# Mutating a nanobody against an archaeal transcriptional regulator

The target is a transcriptional regulator from Archaea, possibly a single domain of the full protein.

Target sequence: MPWDEISYTVASKTRKSVVLKLTVPRTPTFLANNLKINLANISRALTELEEKGIVECLTPDQRVGKIYSLTKKGNEVISTIKTMEET

The site brings together helical stretches near both ends of the target chain, along with adjoining loop residues. The binder is a 121-residue nanobody, numbered sequentially along its chain.

Starting binder: EVQLVESGGGLVQPGGSLRLSCAASGSISRILGMAWYRQAPGKGRELVAGIISSGITDYADSVKGRFTISRDNAKNTLYLQMNSLRPEDTAVYYCAFLAILRGADVGQTYWGQGTLVTVSS

Predicted starting complex, target first:
């Protein structure tokens, strides 16, 4: 289990909310609108999560409207968080 | 606040056994997971074993078959049974709780002070 990445994710409401919504690939604008969190905070959370290998940009060549998704580690993180919270 | 107190460390010969305990106190709303970490001199802290709220366990490859993690939820206490100890198991062992405090909506990791385990002839 990716214990450090799980802890990092649940320590921030924004990081946790973003990870939970990225089970489907999303843009930062979608995340901001859907979660009602300003775009700057969404972008910061995505950068933090990408640095930890939890999310990845699927469209690295796009300058605008980048699409993010969970990595393999990110899917493991969300699966474990869901199991932790089901009890 | 949360306080974690480890106990059960000591000096033991190779092939010996020790049982570590970690008792948690404080205003915990929910425990998401509990784990044992260790840190040998000059090395980084590494995961030894973990257990999540559902009861699913996880072990480092180096301790599988020798160490057993367990918990007593009624006492908020985490255990590590260490069998067949080797000199390379020498480290300070830390317990860690990933928990949500009463009134909080985010999780945090809380650490104990550590208990020293020395495996030496």
């Amino acid at each position: 289990m990716p214990w450090d990445e799980i802890s990092y994710t649940v320590a921030s409401k924004t990081r946790k909310s973003v990870v939970l919504k990225l089970t489907v690939p999303r843009t930062p604008t979608f995340l901001a609108n859907n979660l009602k969190i300003n775009l700057a905070n969404i972008s910061r959370a995505l950068t933090e999560l990408e640095e930890k290998g939890i999310v990845e940009c699927l469209t690295p060549d796009q300058r605008v409207g980048k699409i993010y998704s969970l990595t393999k580690k990110g899917n493991e993180v969300i699966s474990t968080i869901k199991t932790m919270e089901e009890t | 606040e949360v306080q974690l107190v480890e106990s059960g460390g000591g000096l033991v010969q190779p092939g010996g056994s020790l049982r570590l305990s970690c008792a948690a106190s404080g205003s915990i709303s929910r425990i998401l997971g509990m784990a044992w970490y260790r840190q040998a001199p000059g090395k980084g802290r590494e995961l030894v074993a973990g257990i999540i709220s559902s009861g699913i366990t996880d072990y480092a490859d180096s301790v599988k078959g020798r160490f057993t993690i367990s918990r007593d939820n009624a006492k908020n206490t985490l255990y590590l049974q260490m069998n067949s100890l080797r000199p390379e198991d020498t480290a300070v062992y830390y317990c860690a709780f990933l928990a949500i405090l009463r009134g909080a909506d985010v999780g945090q990791t809380y650490w104990g002070q550590g208990t020293l385990v020395t495996v030496s002839s």

At the start, the binder's CDR1 and CDR2 loops gather around target M84, CDR2 also reaches target M1, and CDR3 lies along target S7 to K13. All structures and binding effects here are computed, and none is measured. Each round mutates the parent, meaning the best binder so far, and is judged against it.

## Round 1: S53->K

The predicted effect of S53->K is unfavorable for binding. Binder S53, in CDR2, hydrogen bonds to target T87 and the backbone of target M84. The lysine variant cannot be placed reliably on the target, so a poor fit for the longer, charged side chain is only an inference.

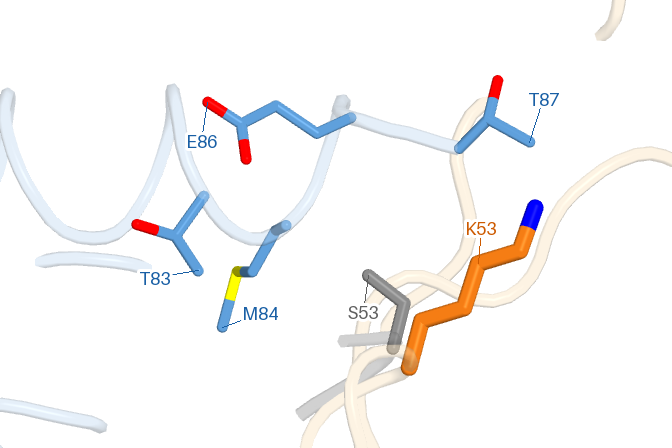
S53->K beside target T83, M84, E86 and T87, with the old side chain gray, the new one orange and target residues blue. These views use one predicted model apiece and draw its polar contacts as dashes; the discussion ignores those that don't recur across predictions.

## Round 2: I56->T

The I56->T variant is predicted to bind about as well as the parent, which stays in place. Binder I56, in CDR2, only grazes target M1 and T83, and threonine still brushes M1. There seems to be little packing to lose here.

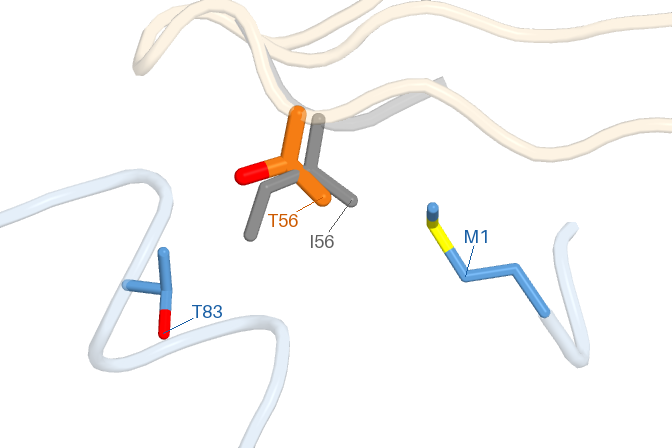
I56->T with target M1 and T83.

## Round 3: R30->Y

Carrying R30->Y, the binder underperforms the parent in modelled binding. Binder R30, in CDR1, hydrogen bonds to the backbone of target M84 and E85 and rests against E85. Tyrosine keeps the M84 bond but exchanges the E85 contacts for bonding and packing with target T87. Removing a flexible, positive side chain from beside acidic E85 may be the cost.

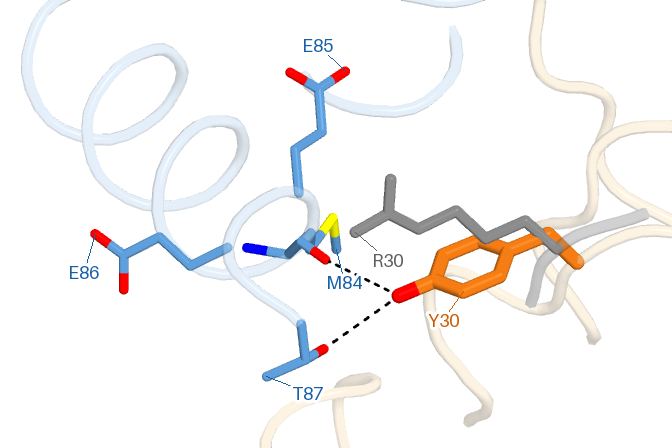
R30->Y with target M84, E85, E86 and T87.

## Round 4: G50->K

For G50->K, the prediction is a large loss of affinity. Binder G50, in CDR2, has no persistent target contact, and the lysine variant yields no trustworthy complex. Contacts do not explain the loss, though a long, charged side chain may be hard to accommodate here.

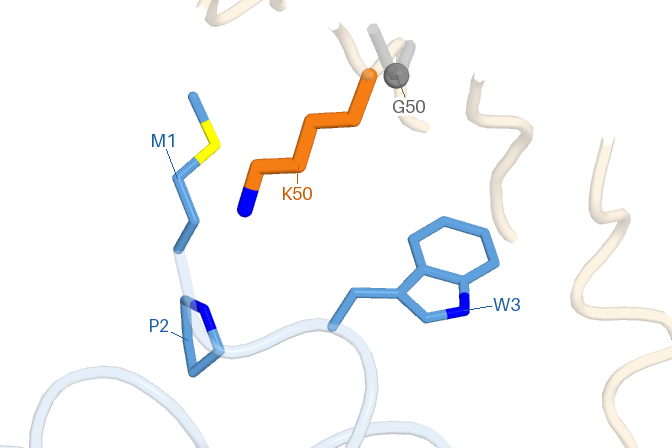
G50->K with target M1, P2 and W3.

## Round 5: I52->S

The computed effect of I52->S is strongly unfavorable. Binder I52, in CDR2, packs against target M1, T80, T83 and M84, bridging both ends of the chain. With serine, no convincing binding mode emerges, probably because a small polar group cannot replace that hydrophobic surface.

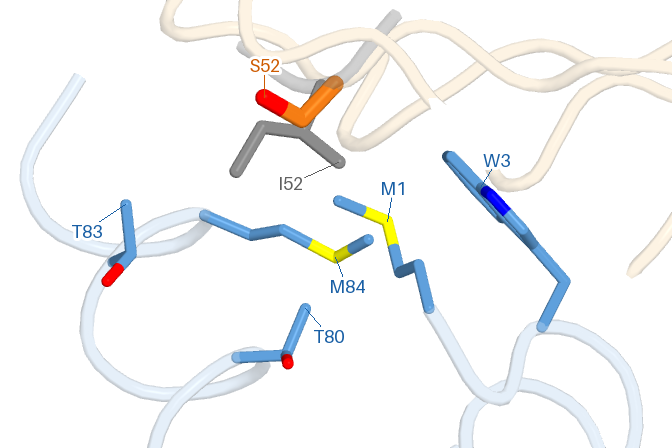
I52->S with target M1, W3, T80, T83 and M84.

## Round 6: G107->L

The G107->L variant is predicted to be a much weaker binder than the parent. Binder G107, in CDR3, forms a backbone-to-backbone hydrogen bond with target V10, while the variant's placement is uncertain. Leucine has the same backbone bonding groups, which suggests that this close approach needs glycine's small size or flexibility.

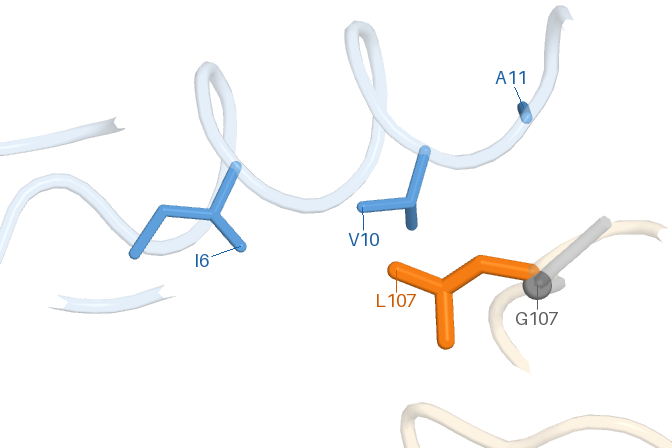
G107->L, with the variant laid onto the parent's pose, beside target I6, V10 and A11.

## Round 7: D58->K

With D58->K, the binder is expected to bind less well than the parent. Binder D58, in CDR2, lies against target M1 and hydrogen bonds to its backbone. Lysine keeps the packing but loses the bond, plausibly because its side chain cannot accept a hydrogen bond as aspartate's can.

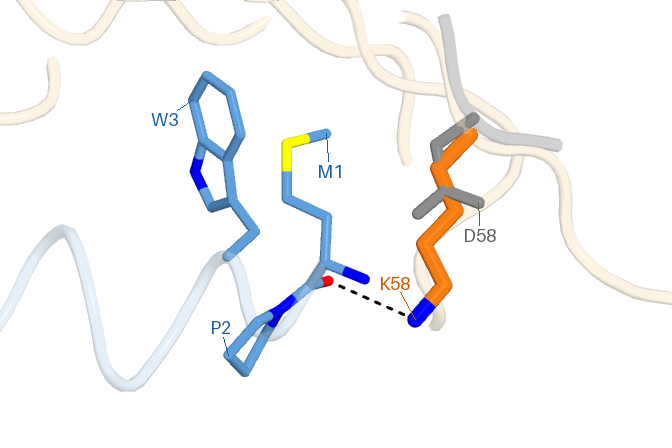
D58->K with target M1, P2 and W3.

## Round 8: G33->V

G33->V brings a large predicted loss of affinity. Binder G33, in CDR1, makes only glancing contact with target W3, and the valine variant has no dependable placement. A branched side chain may crowd the interface or distort the loop.

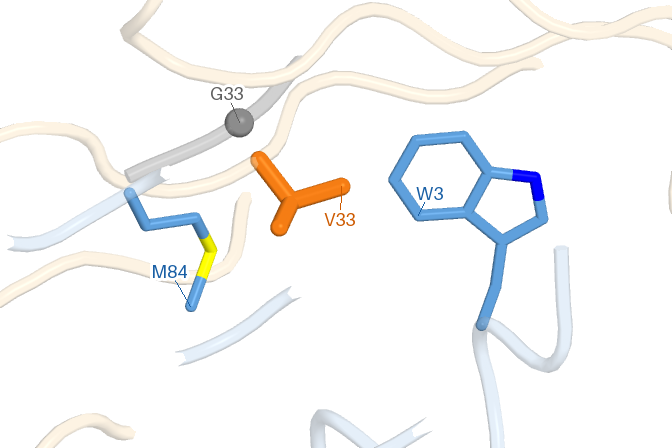
G33->V with target W3 and M84.

## Round 9: L32->F

L32->F is modelled as highly unfavorable for binding. Binder L32, in CDR1, sits against target M84, whereas phenylalanine leaves the complex poorly defined. Both side chains are hydrophobic, so the ring's bulk and shape are the likelier problem.

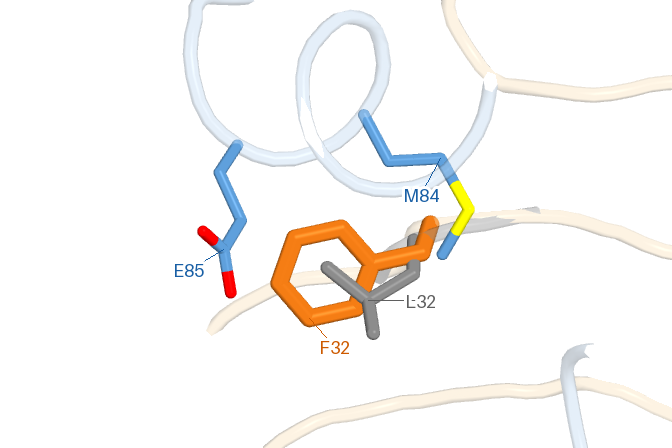
L32->F with target M84 and E85.

## Round 10: G50->N

The G50->N variant is a stronger predicted binder than the parent and replaces it. Where glycine had no lasting contact, asparagine packs against target M1 and W3. Binder framework residue Y37 also gains a hydrogen bond to W3. In exchange, binder L98 loses its packing with target M84, and binder T109 its bond to target S7.

Given the lysine result, this position appears to have room for a compact, neutral side chain but not a long, charged one.

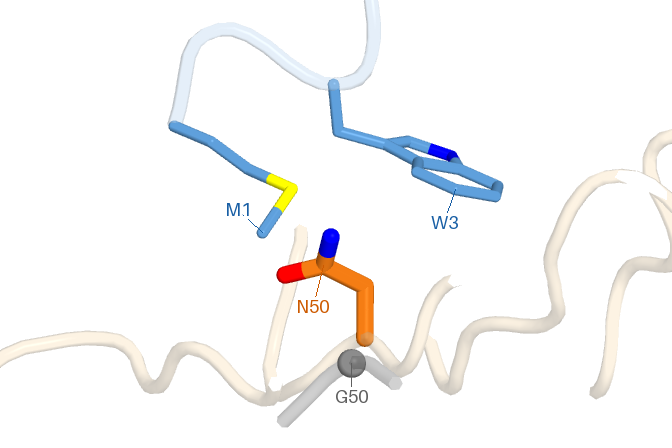
G50->N with target M1 and W3.

## Round 11: S53->D

Carrying S53->D, the binder falls far below its new parent in computed binding. Serine bonds to target T87 and the M84 backbone, while aspartate gives no reliable bound arrangement. A carboxylate cannot donate a hydrogen bond as a hydroxyl does, and acidic target E85 and E86 may repel it. Since lysine also fares poorly, small size and neutrality probably matter.

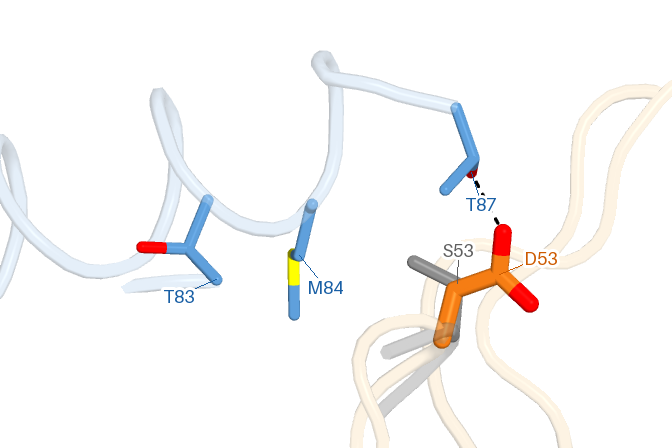
S53->D with target T83, M84 and T87.

## Round 12: R30->K

For R30->K, the prediction is a gain of affinity, and the mutation is carried forward. In this parent, binder R30 bonds to the backbone of target M84, E85 and T87. Lysine drops the E85 bond but keeps the others and still packs against E85.

The contacts alone do not explain the gain. Unlike tyrosine, however, lysine preserves a flexible positive group at this acidic end of the target.

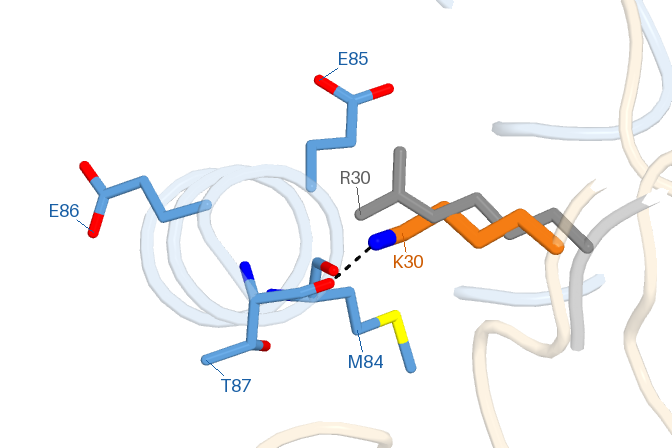
R30->K with target M84, E85, E86 and T87.

## Round 13: Q108->L

The predicted effect of Q108->L is favorable, and this variant becomes the parent. Binder Q108, in CDR3, has no consistent target contact, but leucine packs against target A11. Nearby, binder V106 gains packing with target S12, and binder G107 adds a backbone-to-backbone bond with A11. A nonpolar partner for alanine's methyl group may help seat the loop.

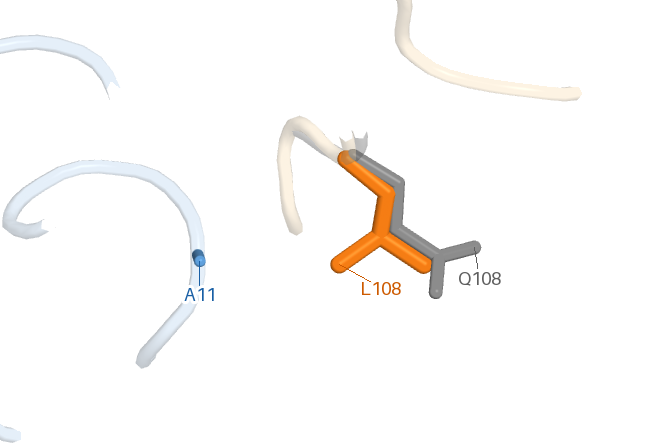
Q108->L with target A11.

## Round 14: I56->K

The I56->K variant is about level with the parent in predicted binding and is not kept. Lysine turns a marginal contact with target M1 into packing, and binder Y37 gains packing with target W3. Meanwhile, binder I52 loses its W3 contact, and binder G107 its bond to target A11. These changes may cancel out.

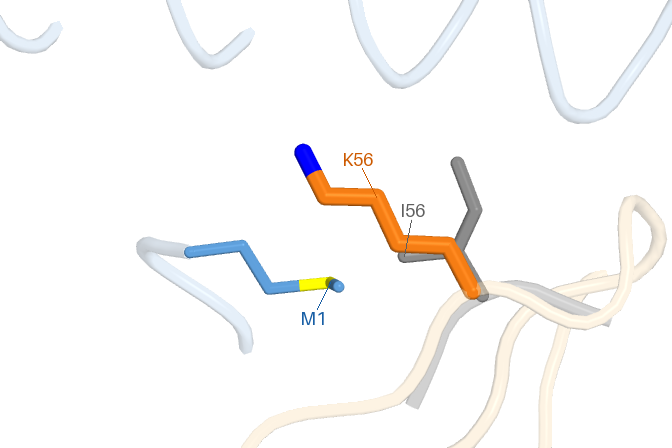
I56->K with target M1.

## Round 15: L98->I

With L98->I, the binder roughly matches the parent in modelled binding, so leucine stays. Binder L98, in CDR3, lies against target W3, S7 and V10, and isoleucine loses V10. Binder I52 gains packing with target T83 and binder T109 bonds to target S7, which may compensate for the altered branching.

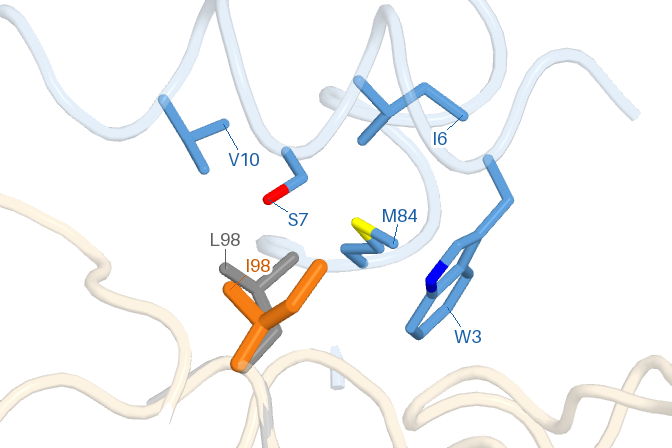
L98->I with target W3, I6, S7, V10 and M84.

## Round 16: D58->L

The computed outcome of D58->L is a large loss of affinity. Like lysine, leucine still contacts target M1 but loses the hydrogen bond to its backbone. Packing is also lost between binder I52 and target W3, and between binder V106 and target K13. Both replacements of D58 suggest that touching M1 is no substitute for bonding to it.

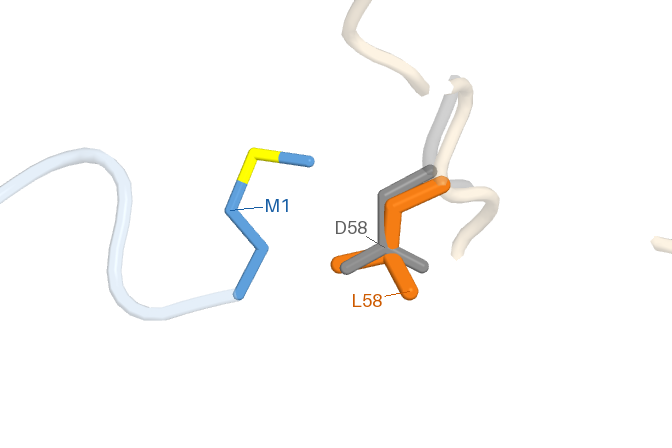
D58->L with target M1.

## The resulting design: R30->K + G50->N + Q108->L

The best design carries R30->K + G50->N + Q108->L. It is predicted to bind far better than the starting nanobody, with moderate confidence in the modelled interface.

Final binder: EVQLVESGGGLVQPGGSLRLSCAASGSISKILGMAWYRQAPGKGRELVANIISSGITDYADSVKGRFTISRDNAKNTLYLQMNSLRPEDTAVYYCAFLAILRGADVGLTYWGQGTLVTVSS

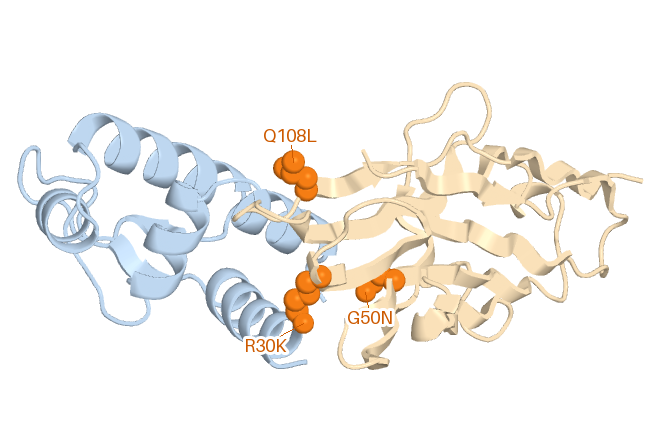
The whole final complex, with the target pale blue, the binder pale orange and the side chains of R30->K + G50->N + Q108->L as orange spheres.

## What this target wants from a binder

The predictions favor closely fitted packing around target M1, W3 and M84, supplied by aliphatic L32 and I52 and compact, neutral N50 on the binder. They also favor specific polar partners: a small hydroxyl at binder position 53 for the target M84 backbone, aspartate at 58 for the M1 backbone, and lysine at 30 beside E85.

Along target V10 and A11, the preferred arrangement is backbone bonding from binder G107, with nonpolar L108 beside it. Binder D105 forms a salt bridge with target K13, and binder Y37 bonds to target W3 and D4, though neither is tested by mutation. Binder position 56 tolerates threonine or lysine, and 98 tolerates isoleucine, without predicted gain.

On the binder, the predictions argue against added bulk at G33 or G107, an aromatic ring at 30 or 32, lysine at 50, a small polar residue at 52, either charge at 53, and loss of the hydrogen bond acceptor at 58.